User: What kind of surface does the binder cover on this target, a DUF1036 domain-containing protein from Streptomyces? The binder is a nanobody, and I number both chains sequentially as shown.

Target sequence: MISIWNNHTQTIGAVIEWFNPNCKGDPWEKAGWYVIEPGTTKQVWRGNHNFNRFWYGFVFAVDGRKWTGNFPETVPPQAFQWCRTISSSTSESVGMFEKDAAGSGSNWVWAFGEVIPIP

Starting nanobody sequence: QVQLQESGGGLVQAGGSLRLSCAASGTIFSIDIMGWYRQAPGKEREFVAAINDLGIQLYADSVKGRFTISRDNAKNTVYLQMNSLKPEDTAVYYCAVTVRLRSTGRLVTYWGQGTQVTVSS

Predicted structure:
């Protein structure tokens, strides 16, 4: 399973992206927004995460801090769960970071805040 | 510049078996997920099976217990062993391979041209 730990002083919102073979044409899916209060941990994935070696995410804090990467993706301002190819007129492009599940074990925690390096 | 070549399709009577193969070639840094999808006439393409680079397998419910996916990383080839075939399994079967490209470092999914499987009653 995957959980997000907010080690930042402000509320964060997160998007995650993963392999979904049931998405037609492009077998990837994205979902958000997971809202995590300061100092708390939220489970964002219940099942086994090890089939999908590469996971993608984007995180922003209400103070304007962002955790990003080099993988472009469109996301809406509202809650969503879409196949990767779906977008809308209100969607914006964000840079997703990539995480490798290799060696993550059964309880994978993504930490944001403190001194986590931005890729 | 990735090419996929499927083989192993054909005509078989219900209850029979077929083994599909798909070889990936071209400019490949690494291969992540290899899988099989199928499309019957007048239907949308549907997921059949996938296997990751560690050998972990996923199956659609309709094929569990009858189909087995495997891969040979030395040959960049994925296989689908199809047993106890039913007329409902009649479709064009497509190989799909997610590769990391050397030029960009990104994961890109490539699709084969498909191979016909026909199961007669």
């Amino acid at each position: 399973m995957i959980s997000i730990w907010n080690n930042h002083t402000q509320t964060i919102g997160a998007v995650i992206e993963w392999f979904n073979p049931n998405c037609k044409g492009d077998p990837w899916e994205k979902a958000g927004w997971y809202v995590i209060e300061p100092g708390t941990t939220k489970q964002v994935w219940r099942g086994n995460h090890n089939f999908n070696r590469f996971w993608y995410g984007f995180v922003f804090a209400v103070d304007g801090r962002k955790w990003t990467g080099n993988f472009p993706e469109t996301v809406p301002p509202q809650a969503f769960q879409w196949c990767r190819t779906i977008s809308s007129s209100t969607s914006e492009s964000v840079g997703m970071f990539e995480k490798d599940a290799a060696g993550s074990g059964s309880n994978w925690v993504w930490a944001f805040g403190e001194v986590i390096p931005i890729p | 510049q990735v090419q996929l070549q499927e083989s192993g399709g054909g005509l078989v009577q219900a209850g029979g078996s077929l083994r599909l193969s798909c070889a990936a070639s071209g400019t490949i840094f690494s291969i992540d997920i290899m899988g099989w999808y199928r499309q019957a006439p007048g239907k949308e393409r549907e997921f059949v099976a996938a296997i990751n680079d560690l050998g972990i397998q996923l199956y659609a419910d309709s094929v569990k217990g009858r189909f087995t996916i495997s891969r040979d990383n030395a040959k960049n080839t994925v296989y689908l062993q199809m047993n106890s075939l039913k007329p409902e399994d009649t479709a064009v079967y497509y190989c799909a391979v997610t590769v990391r490209l050397r030029s960009t470092g990104r994961l890109v999914t490539y699709w084969g041209q498909g191979t016909q499987v026909t199961v007669s009653s």

Model: It covers a largely aromatic face. The target's F19, W28, F54, Y56 and F71 lie in strands, while P21, P27 and F51 lie in loops. Polar and charged groups are mixed in: K24, R53 and E98, plus the asparagines N50, N52 and N70.

The starting nanobody meets this face with all three CDRs and some framework. In CDR1, I33 packs against target F19 and F51, and D32 against F54. In CDR2, N52 uses its side chain to hydrogen-bond the target backbone at N50 and F51, and D53 pairs with R53. In CDR3, L107 sits against W28, F54 and Y56, while R100 forms a salt bridge with E98. Framework residues Y37 and F47 rest on P21, and E44 pairs with K24.

Structures and binding effects alike are computer predictions, not measurements, so whether any of these designs really binds is unknown.

User: Round 1 makes one edit in CDR3, T98L. How does it compare with the starting design?

Model: It ranks higher, so T98L is carried forward and the edited design becomes the reference. T98 has no steady contact with the target, whereas L98 packs against F19 and W28. A plausible reason is that leucine offers these aromatic rings a larger, greasier surface than threonine does. Nearby, binder D32 also gains a hydrogen bond to target N52, and T109 gains one to D26.

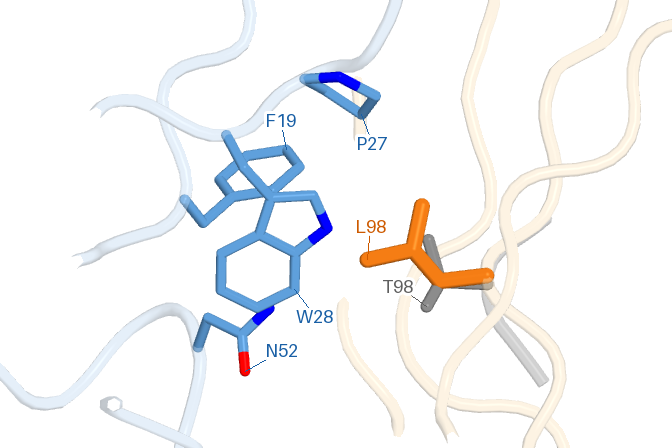
T98L in close-up, with the old side chain in gray, the new one in orange and target residues F19, P27, W28 and N52 in blue. The close-ups each come from a single predicted structure, whose polar contacts are dashed; the text goes by what most predictions agree on, which may be fewer bonds.

User: Round 2 joins a CDR2 edit to a CDR3 edit: N52Y + T109R. What happens?

Model: The modelled interface deteriorates sharply, and the reference stays as it was. In the reference, binder N52 hydrogen-bonds the backbone of target F51 and packs on its ring, while T109 bonds to D26 and rests on P27. With both edits in place, the model finds no placement it can trust, so there are no new contacts to read. Both new side chains are much bulkier, which may be the trouble, but the pair can't be separated.

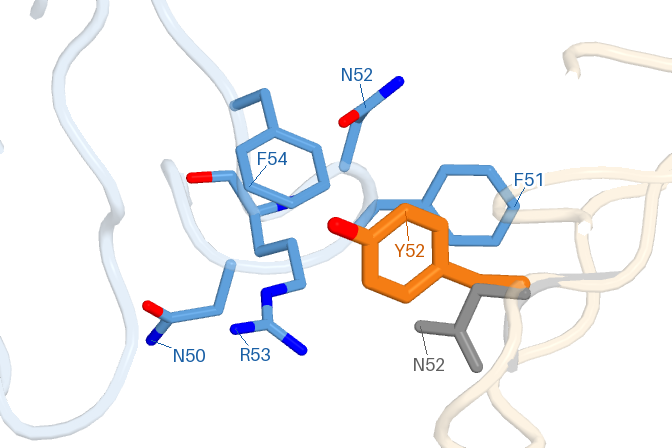
N52Y laid onto the earlier design's pose, near target N50, F51, N52, R53 and F54.

User: Round 3 changes CDR2 once and CDR3 twice, with L54S + L98T + L107P. Better or worse than the reference?

Model: Worse by the score, so none of the three is kept. L98T undoes the edit from round 1, and T98 now only grazes F19, with W28 out of contact. P107 touches Y56 where L107 packed on W28 and F54. Residue 54 has no steady contact in either version. The likely cause is the hydrophobic contact lost in CDR3, though the shares of L98T and L107P remain unknown.

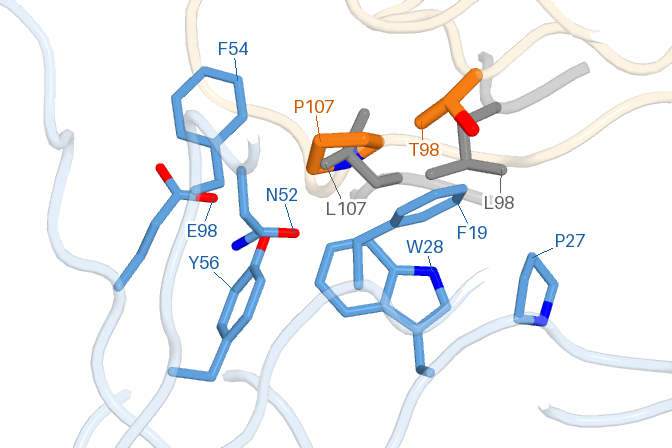
L107P and L98T, with target F19, P27, W28, N52, F54, Y56 and E98.

User: Round 4 is a single CDR3 edit, R106I. Does swapping a long charged side chain for a greasy one pay off?

Model: No, this variant is predicted to bind far worse, and R106 stays in the reference. That arginine packs on target F71 and P72, but I106 makes no steady contact. The hydrogen bonds from D32 to target N52 and from T109 to D26 disappear too. Isoleucine's shorter reach may explain the lost packing, yet the contacts alone don't account for so large a drop.

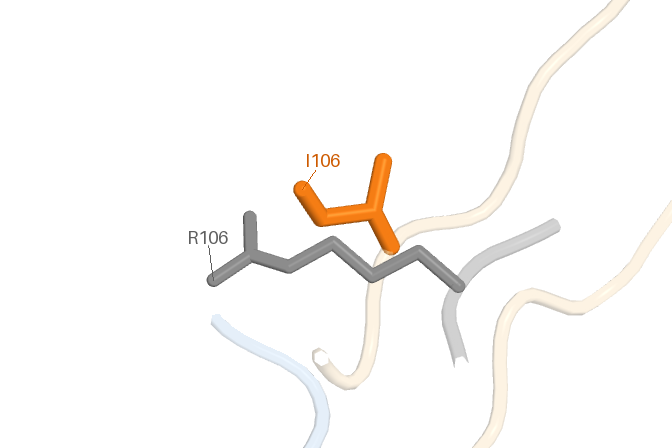
R106I, with the old binder laid onto the new pose; no target residue is close enough to be drawn.

User: Round 5 puts two edits in CDR2 and one in CDR3: Q57F + L58H + L107Y. How does that rank?

Model: Far lower than the reference, which is unchanged. Before the edits, L58 packs on target F51, L107 packs on W28 and F54, and Q57 only brushes F51. Afterwards the model has no dependable pose. Tyrosine and histidine are both more polar than the leucines they replace, which may suit these aromatic contacts less well. Still, Q57F changes at the same time, so no single edit can be blamed.

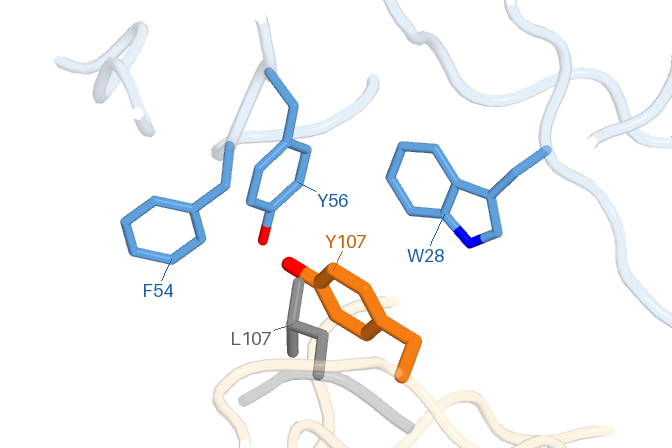
L107Y, with target W28, F54 and Y56.

User: Round 6 returns to two positions seen before, now with small side chains: N52V + T109A. Does the smaller size help?

Model: It doesn't; the variant is inferior by a wide margin, and the reference holds. Binder N52 again gives up its hydrogen bond to the backbone of F51, and T109 its bond to D26. Neither valine nor alanine has a side chain able to form such bonds, which is a reasonable suspect. The model can't place this variant reliably either, so the two effects stay entangled.

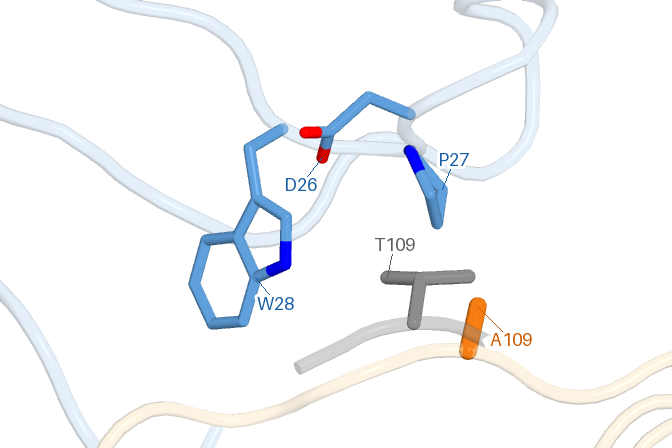
T109A, with target D26, P27 and W28.

User: Round 7 touches CDR1 once and CDR3 twice, with I33L + L98W + R106Q. Where does it land?

Model: Below the reference, so all three edits are dropped. L33 keeps F19 and F51 but loses target N52. W98 holds on to F19 yet trades W28 for P27, and Q106 has no steady contact where R106 packed on F71 and P72. The whole binder also shifts, and framework residues Y37 and E44 lose their packing on P21 and K24. Tryptophan's bulk may contribute to the shift, but with three edits together that is only a guess.

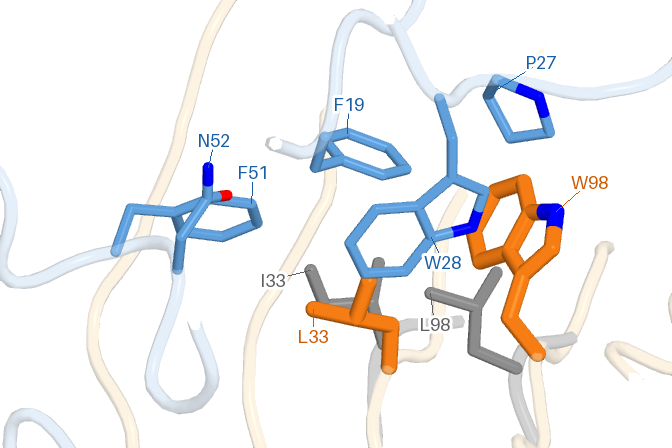
I33L and L98W, with target F19, P27, W28, F51 and N52.

User: Round 8 is one conservative edit in CDR2, I51M. Does anything change?

Model: Yes, the design is predicted to bind worse, and I51 is retained. Both isoleucine and methionine only graze target F51, so the direct contact looks much the same. The one listed loss is elsewhere, the hydrogen bond between T109 and D26. The contacts don't really explain this result.

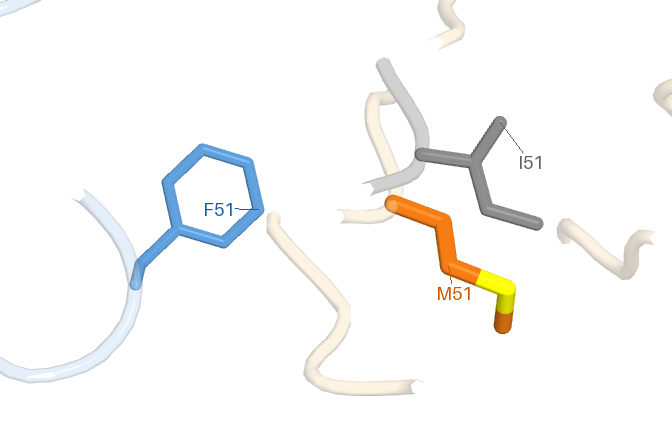
I51M, with target F51.

User: Round 9 tests CDR1 alone, with I33T. What does the prediction say?

Model: The modelled interface deteriorates, and I33 stays. Threonine still reaches F19 and F51 but no longer packs on target N52, and the hydrogen bonds from D32 to N52 and from T109 to D26 are lost. Threonine is smaller and more polar than isoleucine, so it probably covers the two phenylalanines less well.

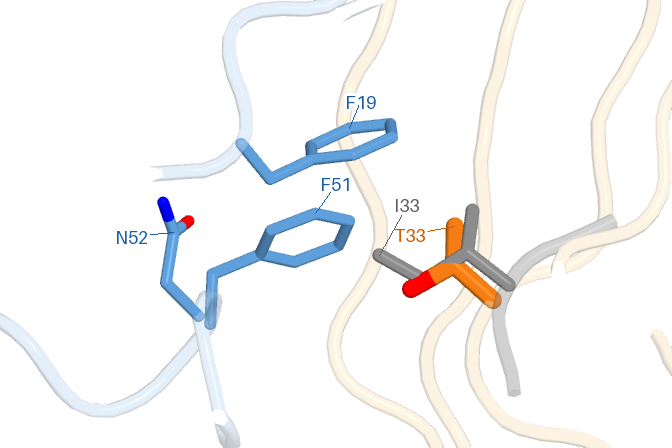
I33T, with target F19, F51 and N52.

User: Round 10 pairs two CDR2 edits, A50V + L58R. One adds a little grease, the other adds charge. Up or down?

Model: Up: the pair ranks higher, and both edits join T98L in the new reference. A50 touches only F51, while V50 packs on F19, P21 and F51. R58 stays against F51, as L58 did. The gain comes even though the D32 and T109 hydrogen bonds and the I33 contact with target N52 are lost. Valine's larger hydrophobic surface is the likeliest help, but A50V is not tested without L58R.

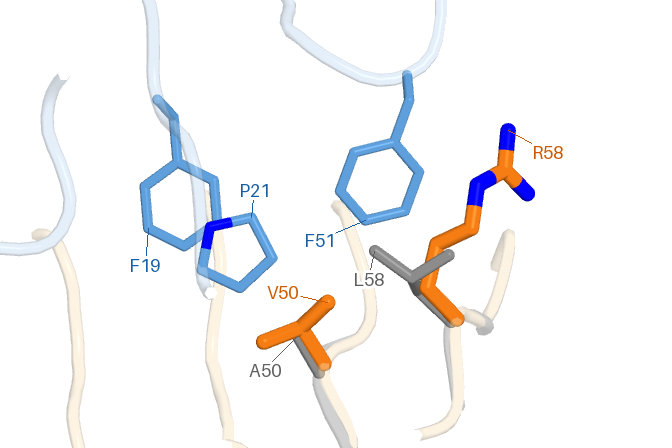
A50V and L58R, with target F19, P21 and F51.

User: Round 11 spreads over all three CDRs: D32Y + R58T + L107D. How does it fare against the new reference?

Model: It is far inferior, and nothing is carried forward. Until now D32 packs on F54, R58 on F51, and L107 on W28 and F54. The edited version has no pose worth reading. Putting a charged aspartate where leucine meets two aromatic rings is a poor chemical match and may weigh heavily, though the other two edits could matter as well.

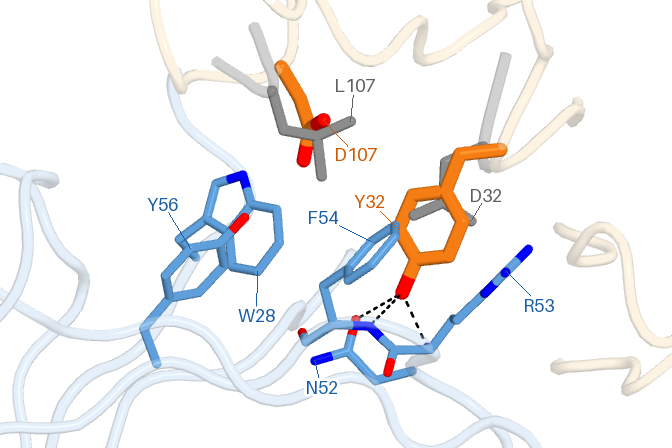
D32Y and L107D, with target W28, N52, R53, F54 and Y56.

User: Round 12 combines N52L + R58V in CDR2 with G105F in CDR3. Does more hydrophobic surface suit this aromatic face?

Model: Not in this combination, which ranks far lower; the reference remains. L52 has lost the side-chain group that hydrogen-bonds the backbone of F51, a likely cost. R58 packs on F51 beforehand, and G105 has no steady contact to lose. The variant has no reliable predicted placement, so the damage can't be divided among the edits.

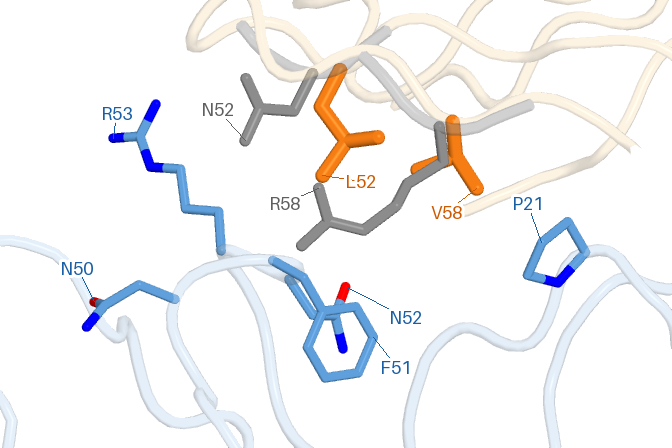
N52L and R58V, with target P21, N50, F51, N52 and R53.

User: Round 13 keeps the glycine edit but changes its partners: N52M + R100N + G105F. What is the outcome?

Model: Another steep fall in predicted binding, with the reference untouched. R100 packs on F54 and forms a salt bridge with target E98, and uncharged asparagine cannot replace that bridge. Methionine at 52 likewise cannot make the hydrogen bond asparagine makes. Either loss could hurt, and the bulky F105 adds a third unknown.

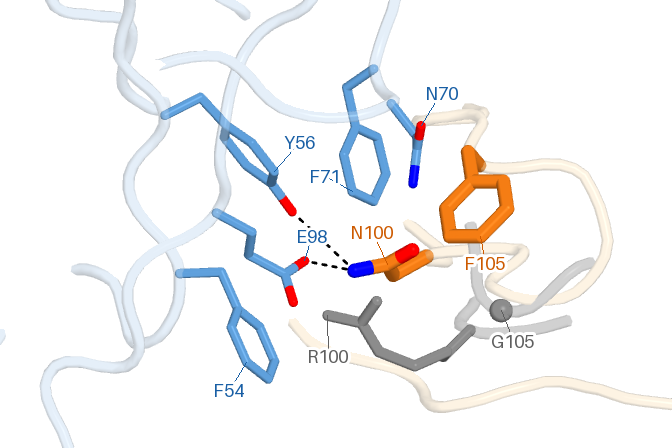
R100N and G105F, with target F54, Y56, N70, F71 and E98.

User: Round 14 is N52D + Q57F in CDR2 and L98R in CDR3. Can charge work at these spots?

Model: The prediction is strongly against this set, and the reference stands. L98 packs on F19 and W28, where a charged arginine is probably a poorer partner than leucine. N52D exchanges a neutral side chain for a negative one at the F51 backbone contact. Q57 only skims F51 before the edit. The model again settles on no trustworthy pose, so these are suspicions rather than findings.

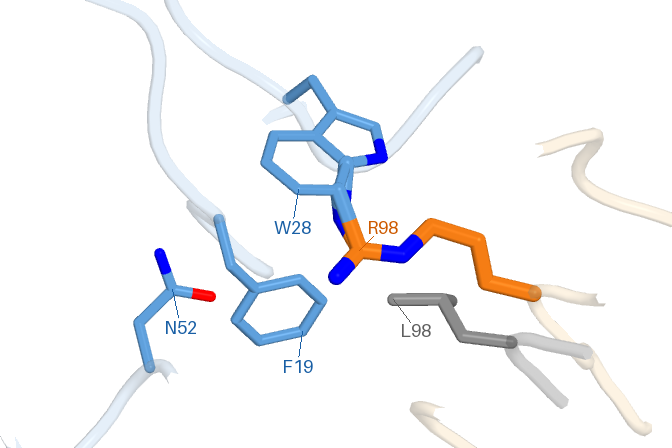
L98R, with target F19, W28 and N52.

User: Round 15 brings R106I back, this time as I56V + R106I + T109V. Does the company it keeps matter?

Model: It seems to: this trio is superior by the score, and all three edits enter the reference. V56 keeps the packing on F51 that I56 had. V109 packs on W28 as well as P27, where T109 had only P27, so its greasier side chain may be the source of the gain. I106 merely skims N70 and F71, and L107 gives up W28. R106I alone did badly in round 4, but the reference has changed since then, so neither its role nor V109's is isolated.

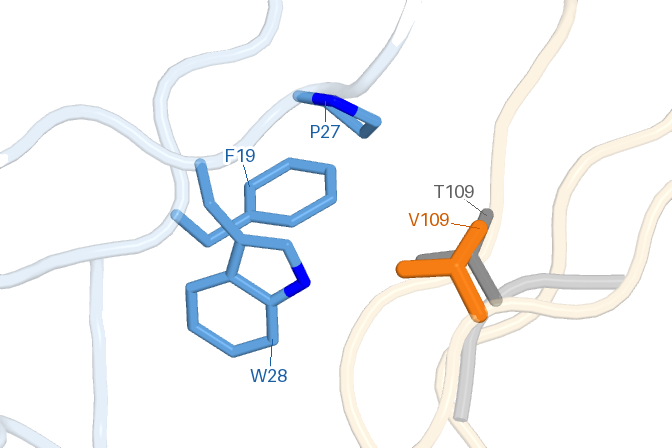
T109V, with target F19, P27 and W28.

User: Round 16 trims one CDR2 side chain, with Q57A. Does it matter?

Model: Hardly at all; the variant ranks level with the reference, which keeps Q57. Glutamine and alanine both make only marginal contact with F51. With so little at stake there, a shorter side chain probably costs little.

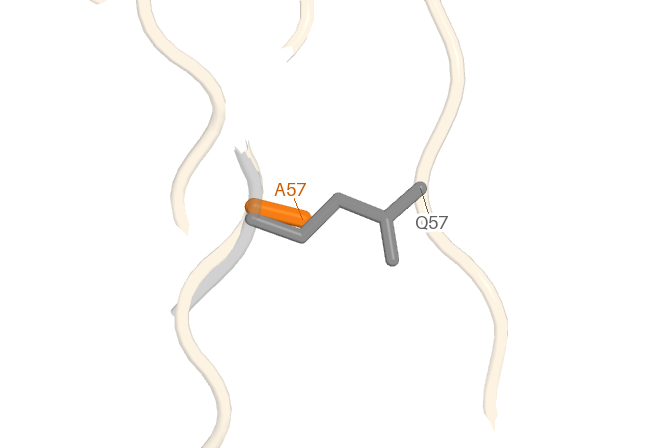
Q57A; no target residue is close enough to be drawn.

User: Round 17 adds a second CDR2 edit to that one: I51M + Q57A. Any difference?

Model: None to speak of. Predicted binding is about the same, and the reference is kept. M51 and A57 both just graze F51, like the residues they replace. I51M alone ranked lower in round 8, against an earlier reference, and the contacts don't show why its cost is absent here.

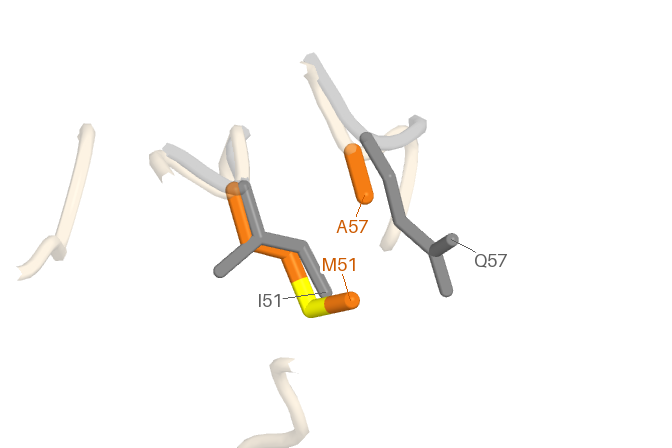
I51M and Q57A; no target residue is close enough to be drawn.

User: Which design is the best overall, then?

Model: The reference set in round 15. It carries T98L, A50V, L58R, I56V, R106I and T109V, and it ranks far higher than the starting design, with a confidently predicted interface.

Final nanobody sequence: QVQLQESGGGLVQAGGSLRLSCAASGTIFSIDIMGWYRQAPGKEREFVAVINDLGVQRYADSVKGRFTISRDNAKNTVYLQMNSLKPEDTAVYYCAVLVRLRSTGILVVYWGQGTQVTVSS

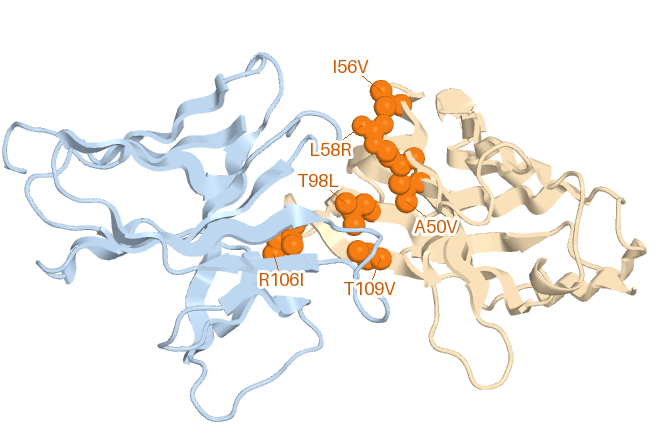
The whole final complex, with the target in pale blue, the binder in pale orange and the side chains that differ from the start as orange spheres.

User: So what does this target want from a binder?

Model: The predictions favor hydrophobic side chains of moderate size against its aromatic face. Leucine at 98, against F19 and W28, has the clearest support, since T98L helps alone; threonine, tryptophan and arginine there all appear in sets that rank lower. Isoleucine at 33 suits F19 and F51, and threonine is worse on its own. Leucine at 107 is best left alone, as proline, tyrosine and aspartate all come in losing sets. Valine at 50 and at 109 looks favorable, though each arrives with other edits.

Polar groups matter at particular points. Keep asparagine at 52 for the backbone of F51: every set that replaces it falls far behind, although it is never changed alone. Keep R100 for E98 and D53 for R53, bearing in mind that R100N is tested only in company and D53 not at all.

Some positions depend on context. Arginine at 58 belongs to a winning pair, while threonine and valine there sit in losing sets. Isoleucine at 106 fails alone but features in the best design. Position 57 tolerates alanine, whereas phenylalanine there, like phenylalanine at 105, appears only in sets that fare badly. The things to avoid, then, are polar or charged replacements at 98 and 107, and the loss of N52.